Scientist: A glutamate juts from a helix at this site, with an arginine just one turn away. The target is a DUF1330 domain-containing protein from Micromonosporaceae, and the binder is a nanobody, numbered sequentially rather than by an antibody scheme.

The target sequence is: MTDQEPFRIVAVVEMATGHFEAGGRYEDEVLALLGRHGGQVERRLRTGDGGSEVQILAFESRAGYEAVLTDPARLSLRAALGVAAPTTRVLEVSDVP

The starting nanobody is: QVQLVESGGGLVQPGGSLRLSCAASGRISDNDIMNWVRQPPGKGLEWVSGILIRSNKITYADSVEGRFTIIRDNDKKMVYLQMTSLKTEDTAVYYCARTDLNYQNTDYEGQGTQVTVSS

Computed backbone of the complex, before any changes:
Amino acid sequence: MTDQEPFRIVAVVEMATGHFEAGGRYEDEVLALLGRHGGQVERRLRTGDGGSEVQILAFESRAGYEAVLTDPARLSLRAALGVAAPTTRVLEVSDVP
Amino acid sequence: QVQLVESGGGLVQPGGSLRLSCAASGRISDNDIMNWVRQPPGKGLEWVSGILIRSNKITYADSVEGRFTIIRDNDKKMVYLQMTSLKTEDTAVYYCARTDLNYQNTDYEGQGTQVTVSS
Repeated sequence: MTDQEPFRIVAVVEMATGHFEAGGRYEDEVLALLGRHGGQVERRLRTGDGGSEVQILAFESRAGYEAVLTDPARLSLRAALGVAAPTTRVLEVSDVP
Repeated sequence: QVQLVESGGGLVQPGGSLRLSCAASGRISDNDIMNWVRQPPGKGLEWVSGILIRSNKITYADSVEGRFTIIRDNDKKMVYLQMTSLKTEDTAVYYCARTDLNYQNTDYEGQGTQVTVSS
């Protein structure tokens, strides 16, 4: 719908040891929030043991990405998980010309 | 990595006020969210409030909105939680926590500060 260049990230998600299923459910719930902030999942990949994911996410703007990160629903879900929460390395990316 | 120290807790009557402090020993980055979370007796962690440092955007849990105010002191590397109209349900250990947006991880480094709301 938009013809603007998206704000795109690669998220490398590491699930907490002993908490792969809870981490996966957390990621399911957070990714479901993307749409209300102009974001979408372009690709979602998970390792066979469920311990890691690679996600390619696109947002209409950086502001939409930041709105997901500060969304009270996300922050509440993450706090409730405590030590079970995944850690995620985020890489801001662009196409290589 | 001991970077966050909470203080200001205590015993207070319902309807009372307290101001919690979080002192950061390291640098607070523009890519940080500074949070208050709490752990009520016998329960898990509950997120209370956060501030995105870069934009000064503030968010609150529904249960505290209108009663609690998160405050950043630009000069002192301090974050506060001003609590008013306290209820017995607010009894918890309160933690200051930093979320690094580059790694989307949250550091719970302090021992917390006890808030007890009781007659």

How do they fit together?

Colleague: The complexes are all modeled, and every binding outcome is a prediction drawn from them, not a measurement. That glutamate, target Glu66, forms a salt bridge with binder Arg54, which also lies near target Arg62. Binder Ile33, Trp47, Leu52 and Thr59 cover the helical surface running from Glu66 to Leu75. The nanobody's third binding loop, CDR3, pairs its backbone with a target strand at Thr88 and Val90.

Scientist: Let's compare each mutant with the best design so far, the parent. What does K57R do, in CDR2?

Colleague: It is predicted to bind far more tightly, and becomes the parent. Lysine only grazes target Ala67 and Thr70, whereas arginine lies against both and against Glu66. Binder Ser55 also gains a hydrogen bond to Glu66. The charge is unchanged, so arginine's broad, flat end probably just fits this helix better.

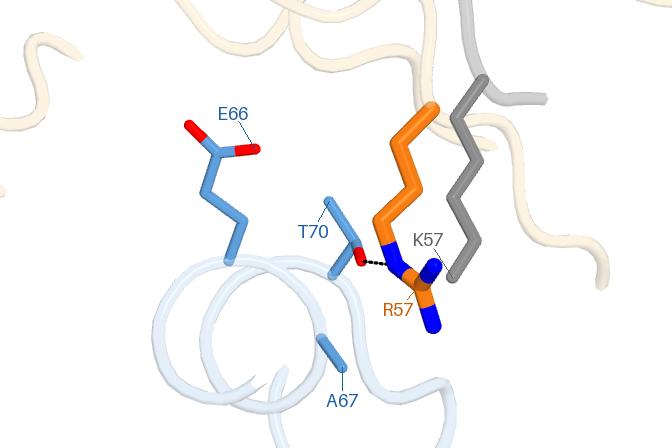
K57R is shown with the old side chain in gray, the new one in orange, and target Glu66, Ala67 and Thr70 in blue. In every panel, a dashed line is a polar contact in that particular model; the discussion ignores those that don't recur across predictions.

Scientist: What about L52E, earlier in that loop?

Colleague: The edit is predicted to be severely damaging. Leu52 rests on target Glu66 and Thr70, but with glutamate the model finds no reliable placement for the binder. Putting an acid beside Glu66 while giving up nonpolar packing is a plausible cause.

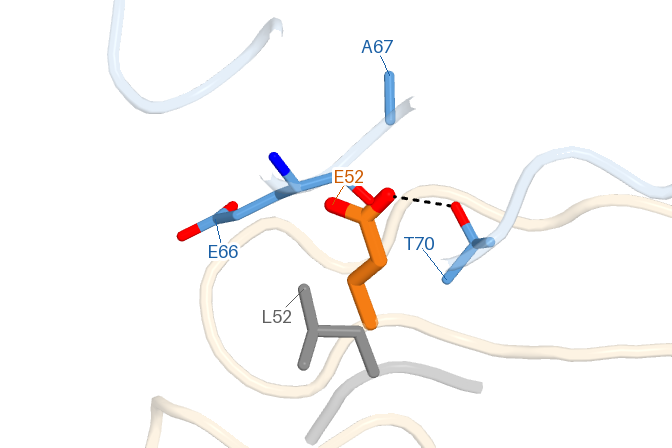
L52E is shown with target Glu66, Ala67 and Thr70.

Scientist: And S55M, near the tip of CDR2?

Colleague: That mutant scores below the parent. Serine's hydroxyl hydrogen-bonds to target Glu66, while methionine, which has no side-chain donor, hardly meets it. Losing that bond likely accounts for the drop.

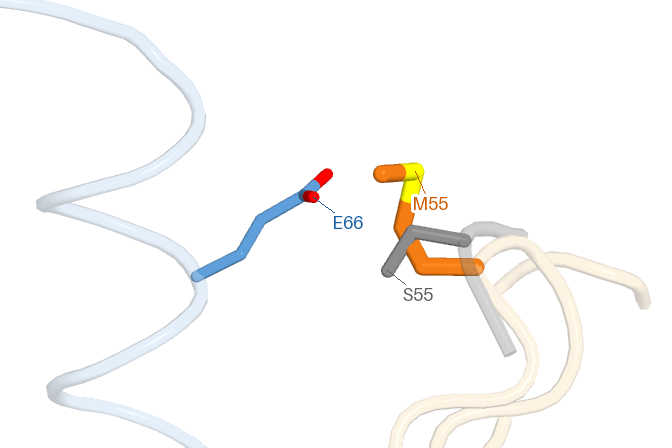
S55M appears beside target Glu66.

Scientist: How does L52I fare?

Colleague: It is predicted to bind much more weakly. Isoleucine still sits against target Glu66 and Thr70, but binder Arg57 loses its packing on Thr70, and binder Thr59 its packing on Pro72. New hydrogen bonds from binder Gln104 to target Tyr65 and binder Thr106 to target Arg78 do not compensate. Branching closer to the backbone may shift how the loop is seated.

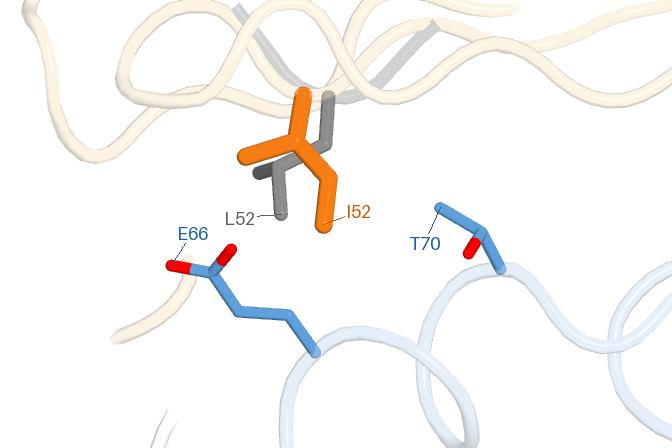
L52I is drawn with target Glu66 and Thr70.

Scientist: Over in CDR3, what happens with Y103T?

Colleague: The mutant is less likely to bind, by the model. Threonine keeps the backbone hydrogen bond with target Thr88 but loses tyrosine's contact with Arg89, while binder Ile33 gains one with target Thr70. A large ring presumably offers the long arginine side chain a surface that threonine cannot.

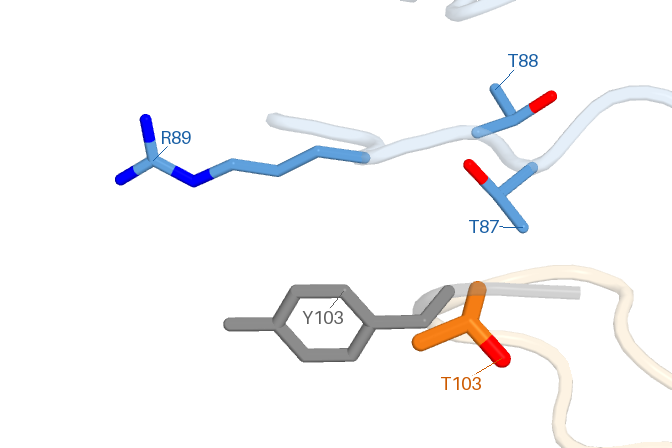
Y103T is shown alongside target Thr87, Thr88 and Arg89.

Scientist: What does R54Y do, back in CDR2?

Colleague: It is predicted to be deleterious. Tyrosine removes the positive charge near target Arg62 and trades the salt bridge to Glu66 for a hydrogen bond and packing. However, binder Ser55 loses its bond to Glu66, and binder Leu52 comes off target Thr70. The ring may unsettle its neighbors enough to outweigh any relief from repulsion.

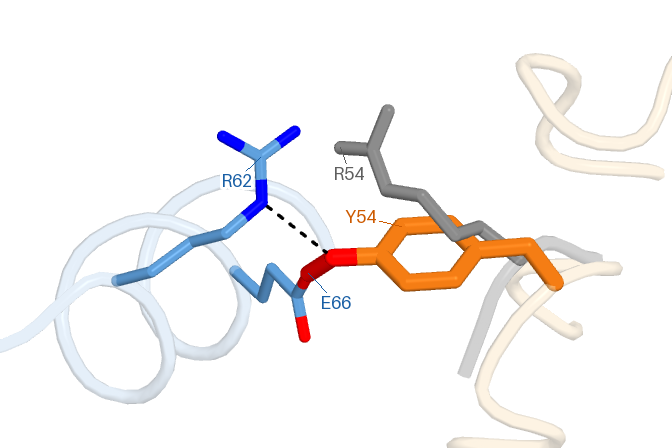
R54Y appears with target Arg62 and Glu66.

Scientist: And L101T, in CDR3?

Colleague: This one scores above the parent, so it is carried forward with K57R. Both leucine and threonine lean on target Leu69, and the contacts don't explain the gain. A smaller, more polar residue may suit the loop here, though that is a guess.

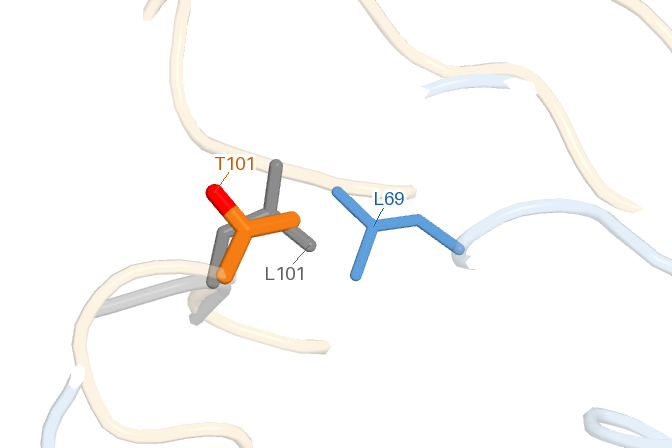
L101T is drawn next to target Leu69.

Scientist: What about Y108S, at the base of that loop?

Colleague: It is predicted to be neutral, and the parent stays. Tyrosine only brushes target Ala79, and serine makes no lasting contact, so the ring seems to add little at this edge of the interface.

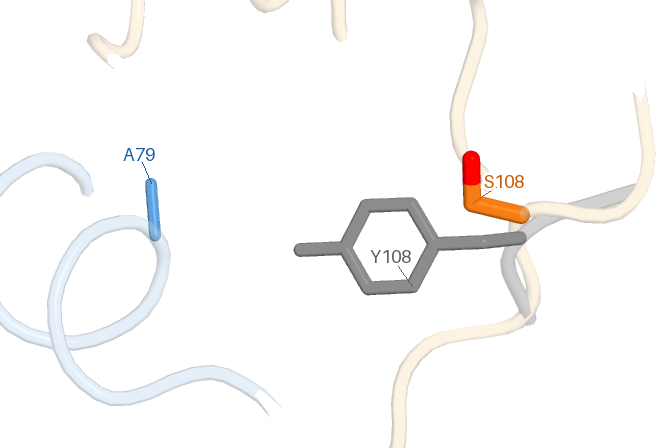
Y108S is shown with target Ala79.

Scientist: How does S55D come out in CDR2?

Colleague: It scores far below the parent. A hydrogen bond to target Glu66 gives way to a negative charge beside that acid. Binder Arg54 gains a salt bridge with Glu66, but in CDR3, Tyr103 and Gln104 lose backbone hydrogen bonds to target Thr88 and Arg78, respectively. That suggests the repulsion disturbs the fit well beyond the edited position.

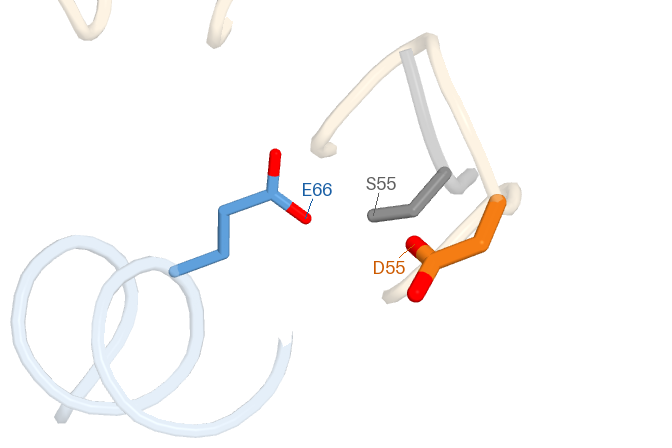
S55D is drawn beside target Glu66.

Scientist: And T59S, on the strand following CDR2?

Colleague: The edit is predicted to be tolerated, with no real gain, and is not kept. Either residue hydrogen-bonds to the backbone of target Thr70 and nestles against Thr70 and Pro72. Both have a hydroxyl, and threonine's extra methyl looks dispensable.

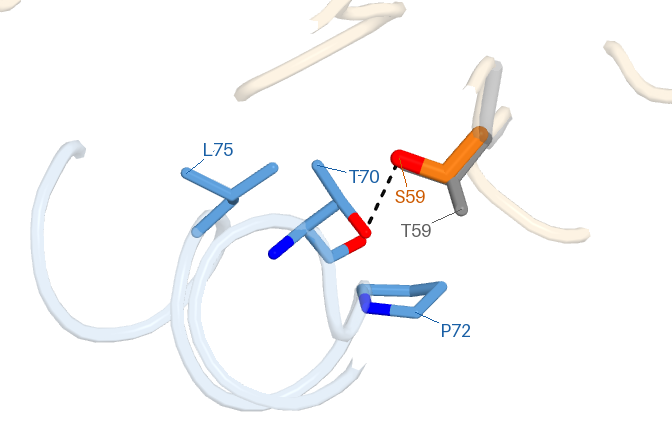
T59S appears with target Thr70, Pro72 and Leu75.

Scientist: What does S55M do now that the parent carries Thr101?

Colleague: Here it is predicted to be strongly deleterious. Again the hydrogen bond to target Glu66 is replaced by a glancing contact. The penalty is larger on this parent, for reasons the contacts don't reveal, but methionine and aspartate both point to a need for a small donor here.

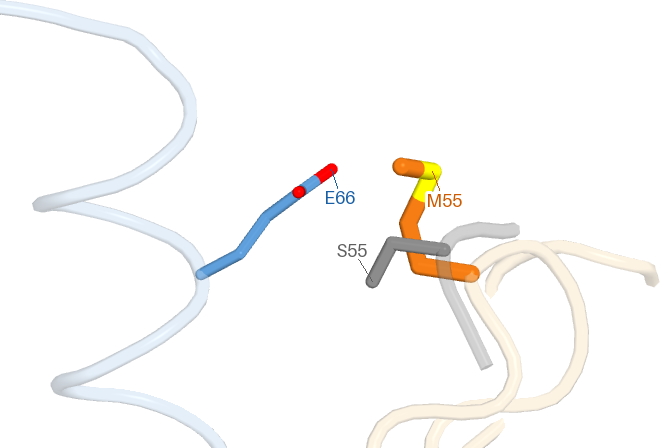
S55M is shown with target Glu66.

Scientist: What comes of Q104T, in the middle of CDR3?

Colleague: It scores about level with the parent, which stays. Glutamine hydrogen-bonds to target Arg74, makes backbone hydrogen bonds with Arg78 and Thr88, and rests on Thr88. Threonine merely skims Thr87, Thr88 and Arg89. The contacts don't explain why losing so much costs so little, and they show that a well-connected residue need not be essential.

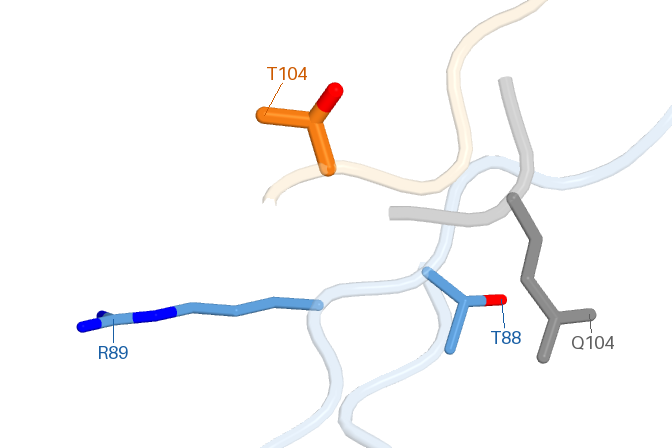
Q104T is shown with target Thr88 and Arg89, the old binder laid onto the new pose.

Scientist: And next door, N105K?

Colleague: That mutant is predicted to bind about as tightly as the parent, so asparagine stays. Both side chains lie against target Thr87, and the added charge finds no new partner.

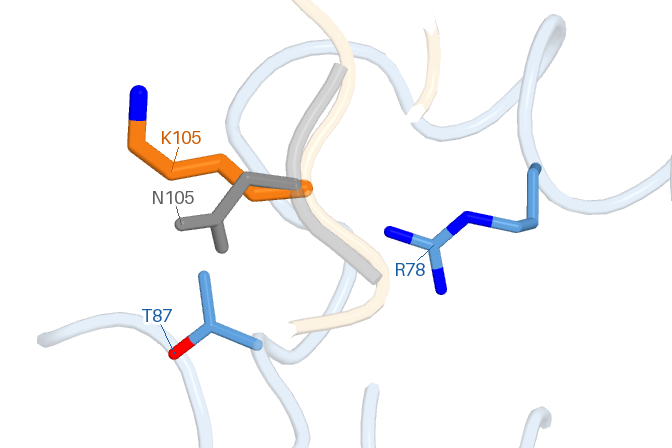
N105K is drawn with target Arg78 and Thr87.

Scientist: What about N35L, on the strand leaving CDR1?

Colleague: It is predicted to be advantageous, and joins K57R and L101T in the parent. Asparagine scarcely reaches target Leu75, whereas leucine settles against it, as binder Trp47 does. Elsewhere, binder Gln104 gains a hydrogen bond to target Tyr65, while binder Leu52 loses contact with Thr70 and binder Tyr103 loses its backbone bond with Thr88. Better burial of the hydrophobic Leu75 probably helps outweigh those losses.

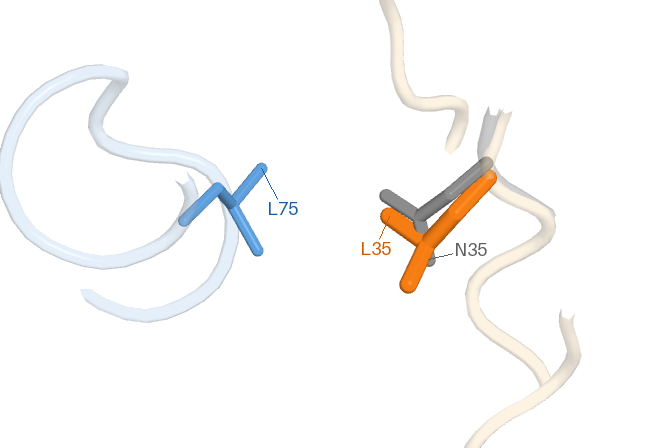
N35L appears beside target Leu75.

Scientist: How does N102Y fare in CDR3?

Colleague: By the model, it is about as likely to bind as the parent, and it is not adopted. Tyrosine keeps the backbone pairing with target Val90, packs against that valine, and hydrogen-bonds to Arg62 and Glu92. Binder Leu52 regains target Thr70, and binder Thr106 touches target Gly82 and bonds to its backbone. The added contacts bring no clear benefit, perhaps because exposed polar groups are already well served by water.

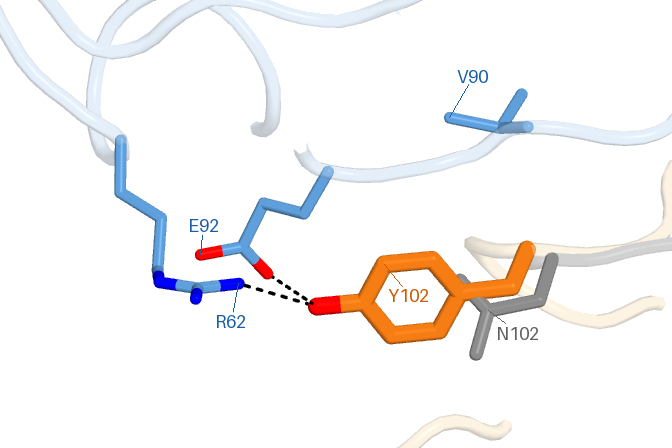
N102Y is shown with target Arg62, Val90 and Glu92.

Scientist: What does Y103F do?

Colleague: It is predicted to bind more weakly. Only a hydroxyl is removed, yet the ring leaves target Arg89 for Leu69, Arg74, Leu75 and Arg78. Binder Asn102 shifts its backbone pairing from target Val90 to Thr88, though it forms a different bond to Val90's backbone. Binder Ile33 loses target Leu69 and binder Gln104 loses Tyr65, while binder Arg57 gains a bond to the backbone of target Ala63. The more hydrophobic ring may draw the loop toward the helices and out of register with the strand.

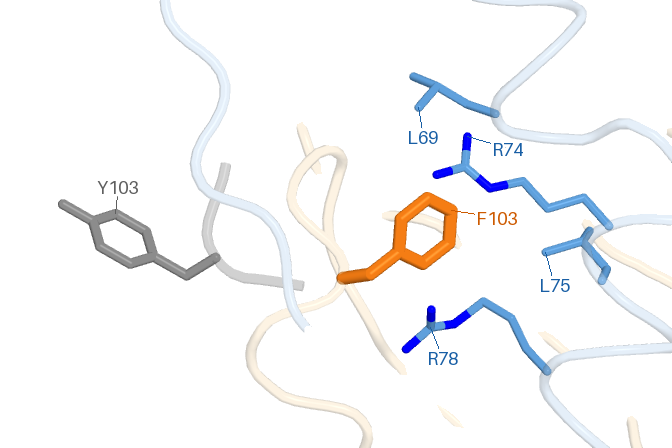
Y103F is shown with target Leu69, Arg74, Leu75 and Arg78, the old binder laid onto the new pose.

Scientist: And N102G?

Colleague: The edit is predicted to be neutral, leaving the parent unchanged. Glycine preserves the backbone hydrogen bond with target Val90, and binder Thr106 gains a bond to target Arg78. With asparagine, tyrosine and glycine faring alike, this position appears to work mainly through its backbone.

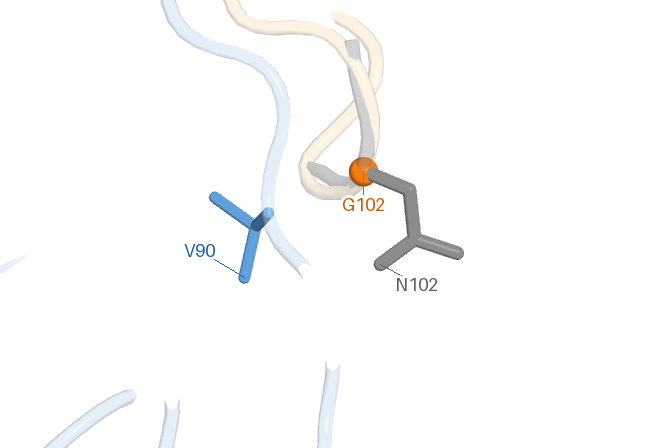
N102G is drawn beside target Val90.

Scientist: Which design ranks highest overall?

Colleague: The mutant combining N35L, K57R and L101T, which is predicted to bind far more tightly than the start and has a confidently modeled interface.

Its sequence is: QVQLVESGGGLVQPGGSLRLSCAASGRISDNDIMLWVRQPPGKGLEWVSGILIRSNRITYADSVEGRFTIIRDNDKKMVYLQMTSLKTEDTAVYYCARTDTNYQNTDYEGQGTQVTVSS

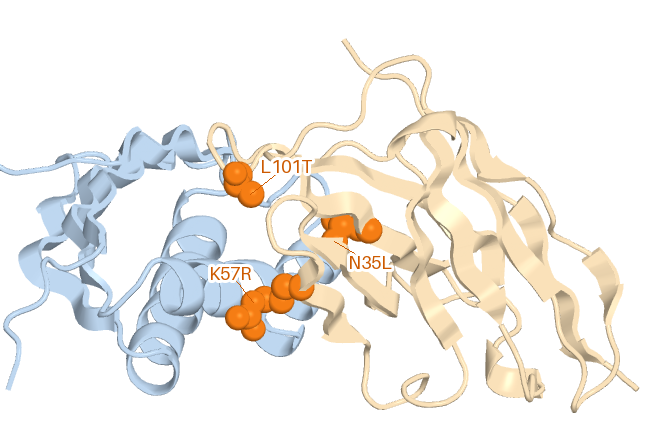
The whole final complex has the target in pale blue and the binder in pale orange, with the N35L, K57R and L101T side chains as orange spheres.

Scientist: So what does this target want from a binder?

Colleague: Along target Glu66, Ala67 and Thr70, the predictions favor arginine at binder position 57, leucine at 52, the small hydrogen-bond donor serine at 55, and arginine over tyrosine at 54. Around target Leu69, Pro72 and Leu75, they favor hydrophobic cover, with leucine at binder position 35 joining Ile33 and Trp47, although those two are never varied. Threonine is preferred to leucine at 101, and either threonine or serine serves at 59.

Along the target strand, the favored design pairs backbone with backbone and holds binder Tyr103 against target Arg89. Binder positions 102, 104, 105 and 108 accept the replacements tried. The predictions argue against acids near target Glu66, methionine at binder position 55 and threonine at 103, and against assuming that a similar side chain is safe, as isoleucine at 52 and phenylalanine at 103 illustrate.